Editing a nanobody against a Vagococcus DUF722 domain-containing protein

The target was a DUF722 domain-containing protein from Vagococcus: MSEQIKISNKARQHVREMLSDYPQMKKEMAELRHSLLTITEDGSNQFSVFEADTVIKIVSHEQIHFRSLALKVIDEVIGKATSETQAIIEFRYFNKESLSWVAISLKEEVRYSEDNCRKLEKKVVDEIAKRLGW

The starting nanobody, numbered sequentially along its chain, was: QVQLVESGGGLVQPGGSLRLSCAASGSVSDIADMGWYRQAPGEQRESVASMSSSGNIVYADSVKGRFTISRDNAKNTVALQMNSLKPEDTAVYYCHAFVIRGWRQGDYWGQGTQVTVSS

Here is the predicted structure of the unmutated complex.
């Protein structure tokens, strides 16, 4: 058997929670990106929002950086996956209501057994966990 | 896929007013931001006004108090009311949308409408 790095069940659970939150995180980051447009436009101190309440904004800025890095990893892993795997992740995590594995397996975009759908999803989850250092 | 169609540009004297309008069609539910950019000859395209889907508004400092952006989510339109126009407002004005769909995101642009402020 090959000696593969084992991803813990705890790490997989955390990745799956992030995937469930992903649509909302994208919306929140888009709002933040939008709110920052004025700072870069006037060429003034790019930390002007920062100086109004430095401690709170430093903490918020670090949380934004982590979310941005996590979203970038998710985007890269899913973007390199096959169209079938992308559809599986979309139906499972990015829909308004998560589809069951049976329902996903029957989709024309997928057409894999439930077990194969689970294996393809797990590969995505494990790769995300690996890139995040979990 | 989002299509943007502008209208309302033209020639106006300094101190005058114009109203630009932009209608979005296609995958409009994926639009996060809508707004207006402008580009004068030999210049970089710059943001003029933008509104997020939650209703937050950003204006360029050069247009604050003179320009007003509004958005009609039912009609998926965005408008720019431009008052107290100055020669330096002369540019091609572009409707802009920032679209997010899953891991894909992108900017969409209208064809532009010329605004000329000259006596």
């Amino acid at each position: 058997m090959s000696e593969q790095i084992k991803i813990s069940n705890k790490a997989r659970q955390h990745v799956r929670e992030m995937l469930s939150d992903y649509p909302q995180m994208k919306k929140e980051m888009a709002e933040l990106r939008h709110s920052l447009l004025t700072i870069t436009e006037d060429g003034s101190n790019q930390f002007s929002v920062f100086e109004a309440d430095t401690v709170i904004k430093i903490v918020s800025h670090e949380q934004i950086h982590f979310r941005s890095l996590a979203l970038k990893v998710i985007d890269e892993v899913i973007g390199k996956a096959t169209s079938e795997t992308q559809a599986i992740i979309e139906f499972r995590y990015f829909n308004k209501e998560s589809l069951s594995w049976v329902a996903i397996s029957l989709k024309e975009e997928v057409r894999y057994s439930e077990d194969n759908c689970r294996k393809l999803e797990k590969k995505v989850v494990d790769e995300i966990a690996k890139r995040l250092g979990w | 896929q989002v299509q943007l169609v502008e209208s309302g540009g033209g020639l106006v004297q300094p101190g005058g007013s114009l109203r630009l309008s932009c209608a979005a069609s296609g995958s409009v539910s994926d639009i996060a931001d809508m707004g207006w950019y402008r580009q004068a000859p030999g210049e970089q395209r710059e943001s003029v006004a933008s509104m997020s889907s939650s209703g937050n508004i950003v204006y360029a400092d050069s247009v604050k108090g003179r320009f007003t952006i509004s958005r009609d989510n039912a009609k998926n339109t965005v408008a720019l009311q431009m008052n107290s126009l100055k020669p330096e407002d002369t540019a091609v004005y572009y409707c802009h949308a920032f679209v997010i769909r899953g891991w894909r995101q992108g900017d969409y642009w209208g064809q532009g409408t010329q605004v000329t402020v000259s006596s």

All structures and effects of edits were inferred from computer predictions, and none was measured.

Trial 1. We began with S50N+S52G+F98Q, and its predicted affinity was far below that of the reference, our best design so far and at this point the starting one. In the binder's CDR2, S50 and S52 had both rested against target H34, with S50 hydrogen bonding to it and S52 to target E31. In CDR3, F98 had leaned on target R33. The variant could not be placed reliably on the target, and we could not tell which edit was responsible.

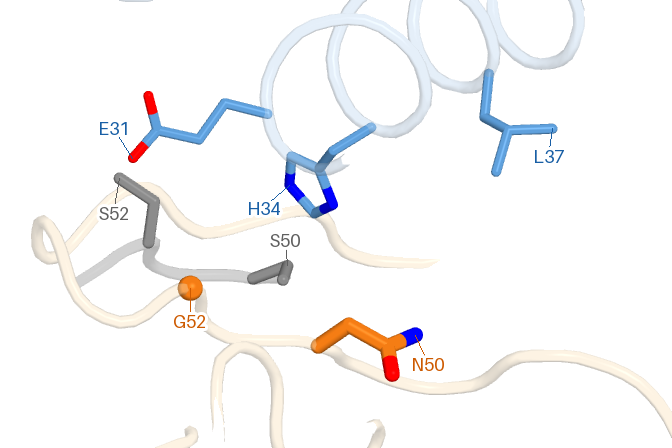
S50N and S52G are shown near target E31, H34 and L37, with old side chains in gray, new ones in orange and target residues in blue. These views use one predicted model apiece and draw its polar contacts as dashes; the description keeps to bonds found in a majority of the models.

Trial 2. Variant S50R+S52G was predicted to lower affinity sharply. Binder F98 stayed this time, yet there was still no dependable model of the complex. Arginine may have been too long for the space beside target H34, while glycine removed the hydroxyl available to target E31.

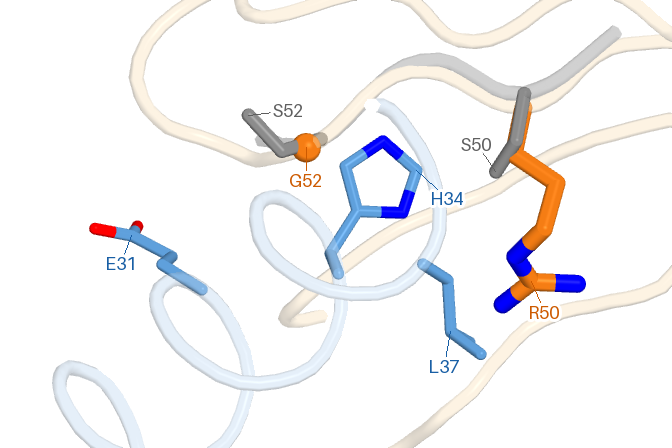
S50R and S52G are shown near target E31, H34 and L37.

Trial 3. For S52D+S54N+G102T, the prediction flagged a large affinity loss. Binder S52 and S54 had both hydrogen bonded to target E31, and the backbone of G102, in CDR3, had bonded to target Y22. No convincing arrangement emerged. An aspartate facing a glutamate could have brought repulsion, though the other edits were not tested apart from it.

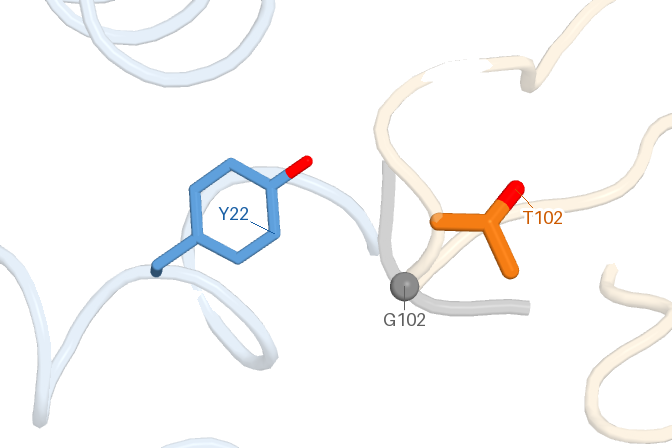
G102T is shown near target Y22.

Trial 4. Carrying S50T alone, the binder was expected to hold the target far more weakly than the reference did. Threonine kept the hydroxyl and added only a methyl group, yet the model no longer settled on a binding mode. I took this to mean that the fit of binder S50 against target H34 left little room for branching.

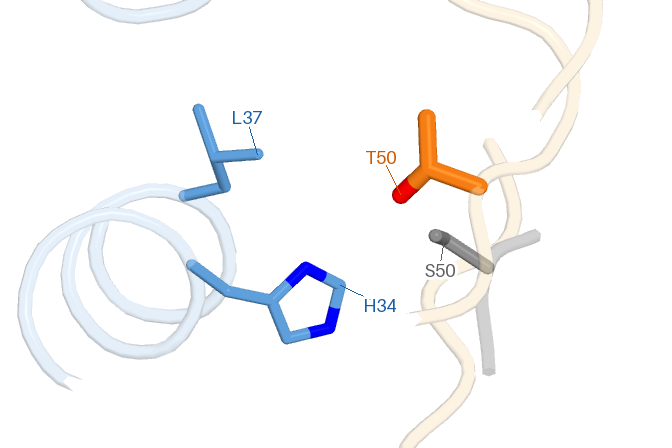
S50T is shown near target H34 and L37.

Trial 5. When D33G+W103G+R104W was introduced, predicted binding declined steeply. Binder D33, in CDR1, had formed a salt bridge with target R33 and touched H34. Binder W103 had lain against target D75, I78, Q86, E90 and F94, whereas R104 only grazed the surface. The variant's position was too uncertain to read. Losing the large ring at 103 was a plausible cause, but it was not isolated here.

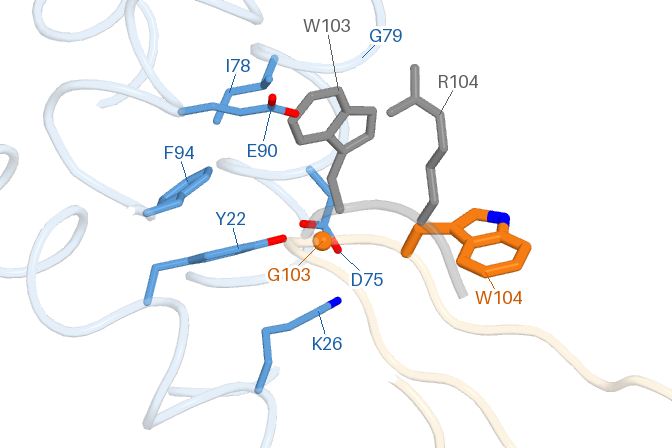
W103G and R104W are shown with the variant laid onto the earlier design's pose, near target Y22, K26, D75, I78, G79, E90 and F94.

Trial 6. M51Q+G102P was likely an improvement in predicted affinity, and it became the reference. In CDR2, binder Q51 only brushed target H34, as the methionine had. Proline at 102 gave up the backbone hydrogen bond to target Y22 and settled against F94. Next door, binder W103 left target D75 and gained Y22, I74 and I89. Proline restricts the backbone, so it may have seated the tryptophan among more hydrophobic neighbours, although a contribution from M51Q could not be excluded.

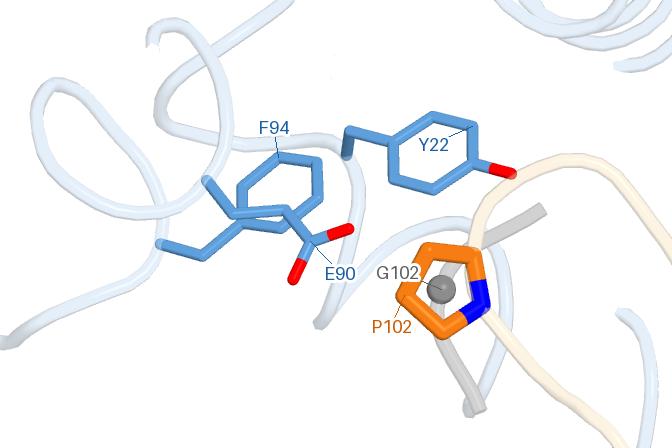
G102P is shown near target Y22, E90 and F94.

Trial 7. With S50A+I57F+V58Q, the computed affinity seemed far lower than the reference's. All these edits lay in CDR2. Alanine removed the hydroxyl beside target H34, glutamine replaced a valine that had nestled against target H34 and L37, and phenylalanine enlarged a residue that scarcely met the target. The complex could not be modelled with confidence. Lost hydrogen bonding or poorer nonpolar packing could each have contributed.

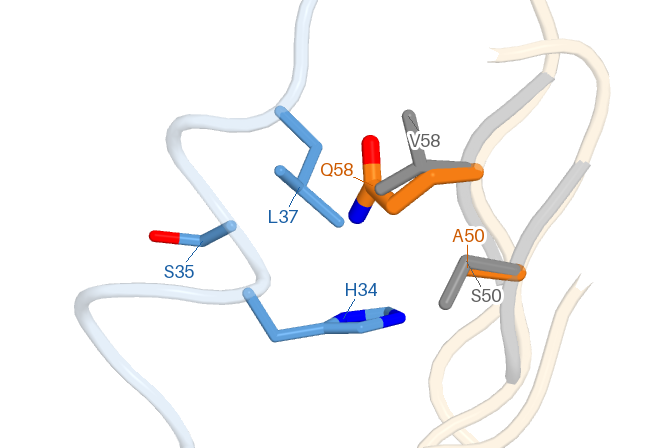
V58Q and S50A are shown with the variant laid onto the earlier design's pose, near target H34, S35 and L37.

Trial 8. Variant F98Y+I100F+R104S came out as strongly affinity-lowering in the prediction. Binder F98 had touched target R33, I100 had fitted against K26, K27 and A30, and R104 had skimmed Y22 and K26. We obtained no trustworthy placement. The bulkier side chains at 98 and 100 may have crowded the target helix, but that remained a guess.

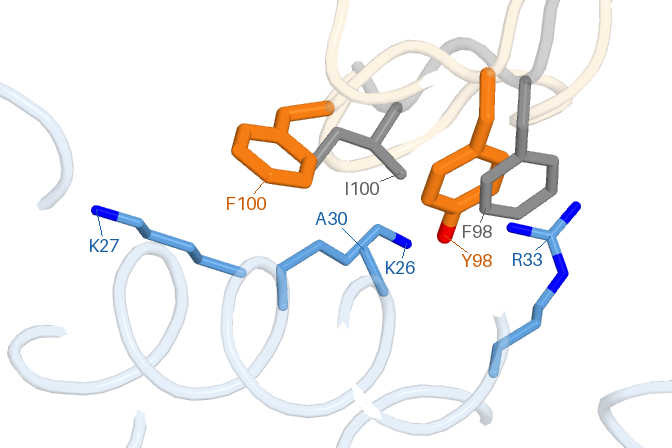
I100F and F98Y are shown near target K26, K27, A30 and R33.

Trial 9. For N56S+R104Y+Q105E, the prediction flagged an affinity gain, and we carried all three edits forward. In CDR3, binder E105 turned a hydrogen bond with target K26 into a salt bridge, though it also sat near the like-charged D75. Binder Y104 made only slight contact, as the arginine had. In CDR2, S56 lost the asparagine's hydrogen bond to target E31. Binder S54 also lost a backbone bond to E31, and S47 and A60 left target I39. Less positive charge near K26 might have helped, but no single edit could take the credit.

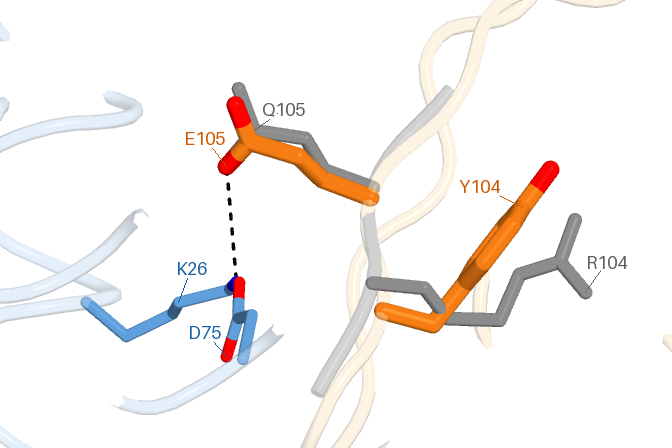
Q105E and R104Y are shown near target K26 and D75.

Trial 10. Carrying S56A+V58P, the binder formed a far weaker predicted interaction than the reference. Binder S56 had been marginal at the interface, while V58 had pressed against target H34. No clear binding mode remained. Proline may have distorted the strand at the end of CDR2, although alanine's part was unknown.

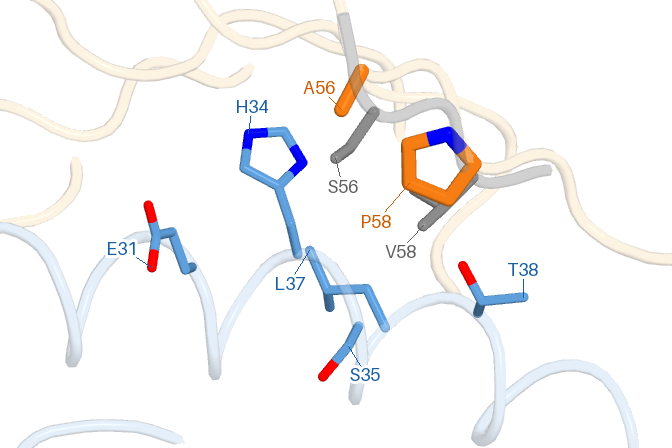
V58P and S56A are shown near target E31, H34, S35, L37 and T38.

Trial 11. When D33Y+F98K+P102G went into the reference, predicted binding declined, and the binder shifted on the target. Binder Y33 traded the salt bridge with target R33 for packing against H34 and L37, while K98 put a positive charge near that same arginine. Binder V58 and Y59 picked up target T38. With glycine back at 102, its bond to target Y22 returned, and W103 regained D75 but lost its packing on Y22, I74 and I89. That reversal of trial 6 suggested that proline had been positioning the tryptophan. Charge repulsion was another possible cost.

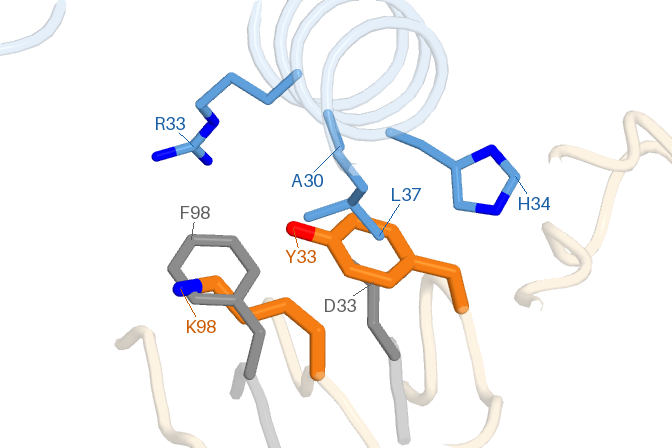
D33Y and F98K are shown near target A30, R33, H34 and L37.

Trial 12. D33Y on its own was likely an improvement in computed affinity, and it became the reference. The salt bridge to target R33 disappeared, and the ring spread over target A30, H34 and L37. Binder S52 lost a backbone bond to H34, but framework S47 gained L37, F98 gained A30, and Y59 made a backbone bond to T38. Covering this helix face seemed to be worth more than the charge pair. The setback in trial 11 therefore probably came from F98K, P102G or both.

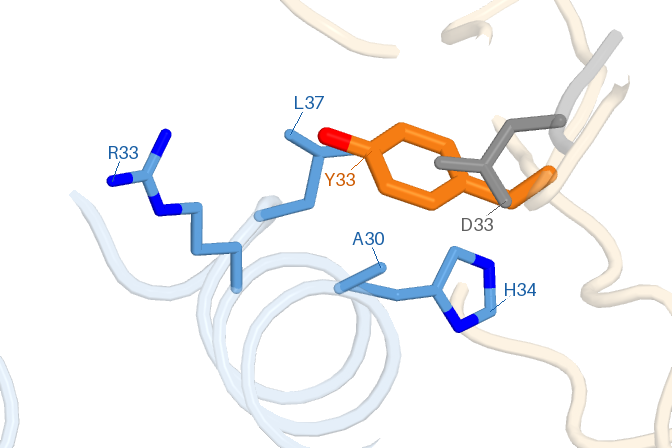
D33Y is shown near target A30, R33, H34 and L37.

Trial 13. With W103Q, the modelled affinity appeared far lower than the reference's. The binder's tryptophan had contacted target Y22, I74, I78, G79, Q86, I89 and F94, with a hydrogen bond to E90 and a backbone bond to Y22. Glutamine managed only a hydrogen bond to Q86. Binder Y59, I100 and Y104 also lost contacts. This single edit suggested that the big aromatic ring anchored the interface well beyond its own pocket.

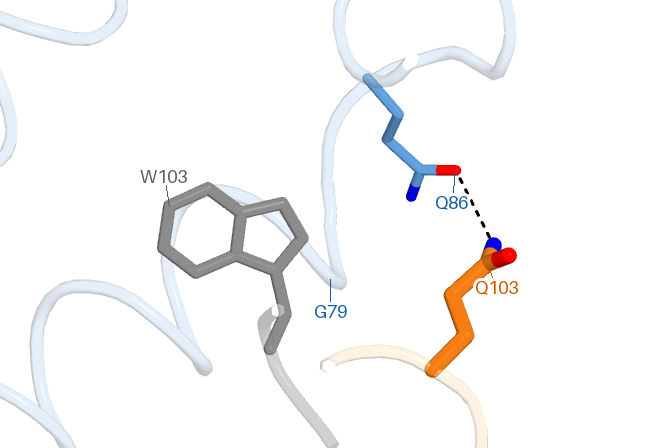
W103Q is shown with the old binder laid onto the new pose, near target G79 and Q86.

Trial 14. Variant S53T+Y104K was predicted to be affinity-lowering. In CDR2, binder S53 had just reached target E31, and threonine made no consistent contact. Binder Y104 had by now formed a backbone hydrogen bond to target K26, which K104 lacked. Binder V58 gained target L37, while Y59 lost T38. A lysine near K26 may have been unwelcome, but these small contact changes did not settle the cause.

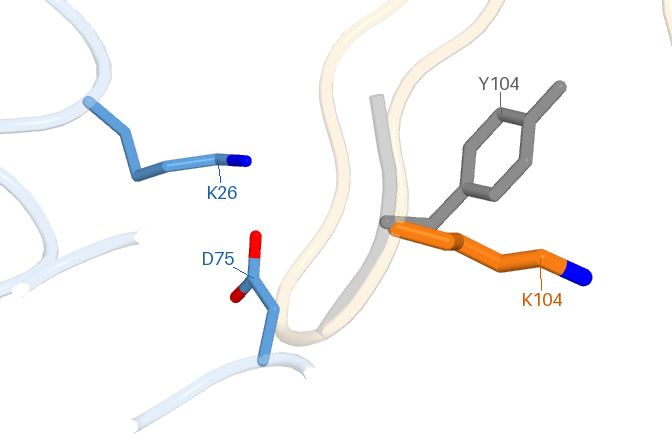
Y104K is shown near target K26 and D75.

Trial 15. For S56T+W103E, the prediction flagged a large affinity loss. Binder E103 retained only target Q86 from the tryptophan's pocket, and the binder moved. New contacts appeared, with binder T56 against target H34, P102 against Y22 and R101 in a salt bridge with E90, while S47, Y59 and I100 lost contacts. As in trial 13, a polar side chain seemed a poor substitute for the ring, though S56T's effect was not separated.

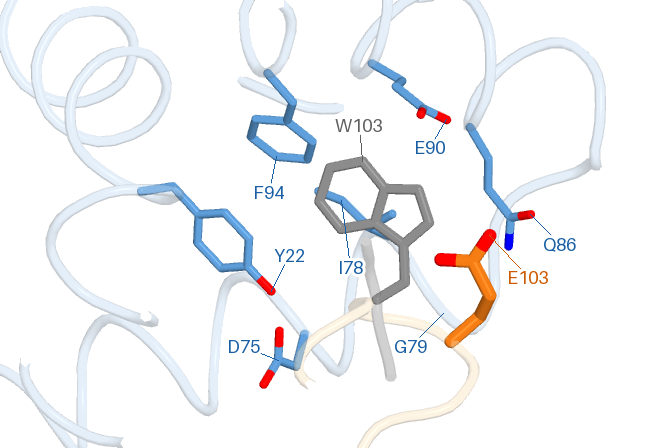
W103E is shown near target Y22, D75, I78, G79, Q86, E90 and F94.

Trial 16. Carrying E105Q, the binder had a predicted interaction that roughly matched the reference's, so we kept E105. Glutamine still lay against target K26, without either the salt bridge or the like charge near D75. Those effects may have cancelled, which cast doubt on the salt bridge as the source of the gain in trial 9.

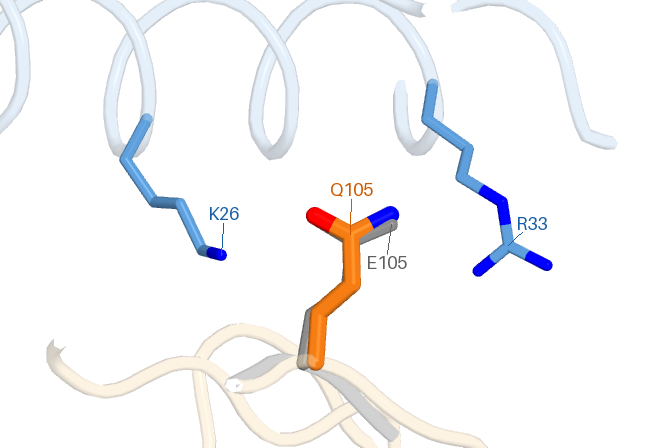
E105Q is shown near target K26 and R33.

The best design overall came from trial 12 and carried D33Y+M51Q+N56S+G102P+R104Y+Q105E. Its interface was confidently modelled, and its predicted affinity was far above the starting design's.

Its sequence was: QVQLVESGGGLVQPGGSLRLSCAASGSVSDIAYMGWYRQAPGEQRESVASQSSSGSIVYADSVKGRFTISRDNAKNTVALQMNSLKPEDTAVYYCHAFVIRPWYEGDYWGQGTQVTVSS

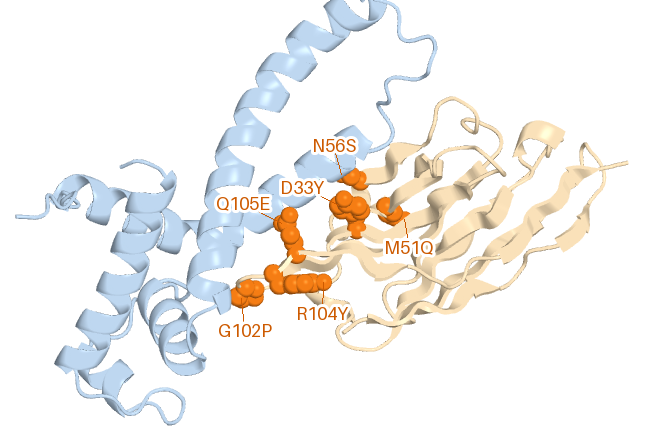
The whole final complex is shown with the target in pale blue, the binder in pale orange and side chains that differ from the start as orange spheres.

So what did this target want? The predictions favored a large aromatic anchor, binder W103, in the pocket around target Y22, I74, I78, I89 and F94, apparently helped by proline at 102. Along the helix bearing target H34, they favored tyrosine over aspartate at binder 33 and a small, unbranched serine at 50. The best design also kept S52 and S54 as hydrogen-bond partners for target E31, and hydrophobic V58, F98 and I100 against the helix, though these were changed only in combinations. Position 105 accepted glutamate or glutamine.

The predictions argued most clearly against glutamine in place of W103, probably other polar residues there too, and even slight extra bulk at 50. More tentatively, they discouraged lysine at 98 or 104, near target R33 and K26. Overall, close packing seemed to count for more than any one salt bridge.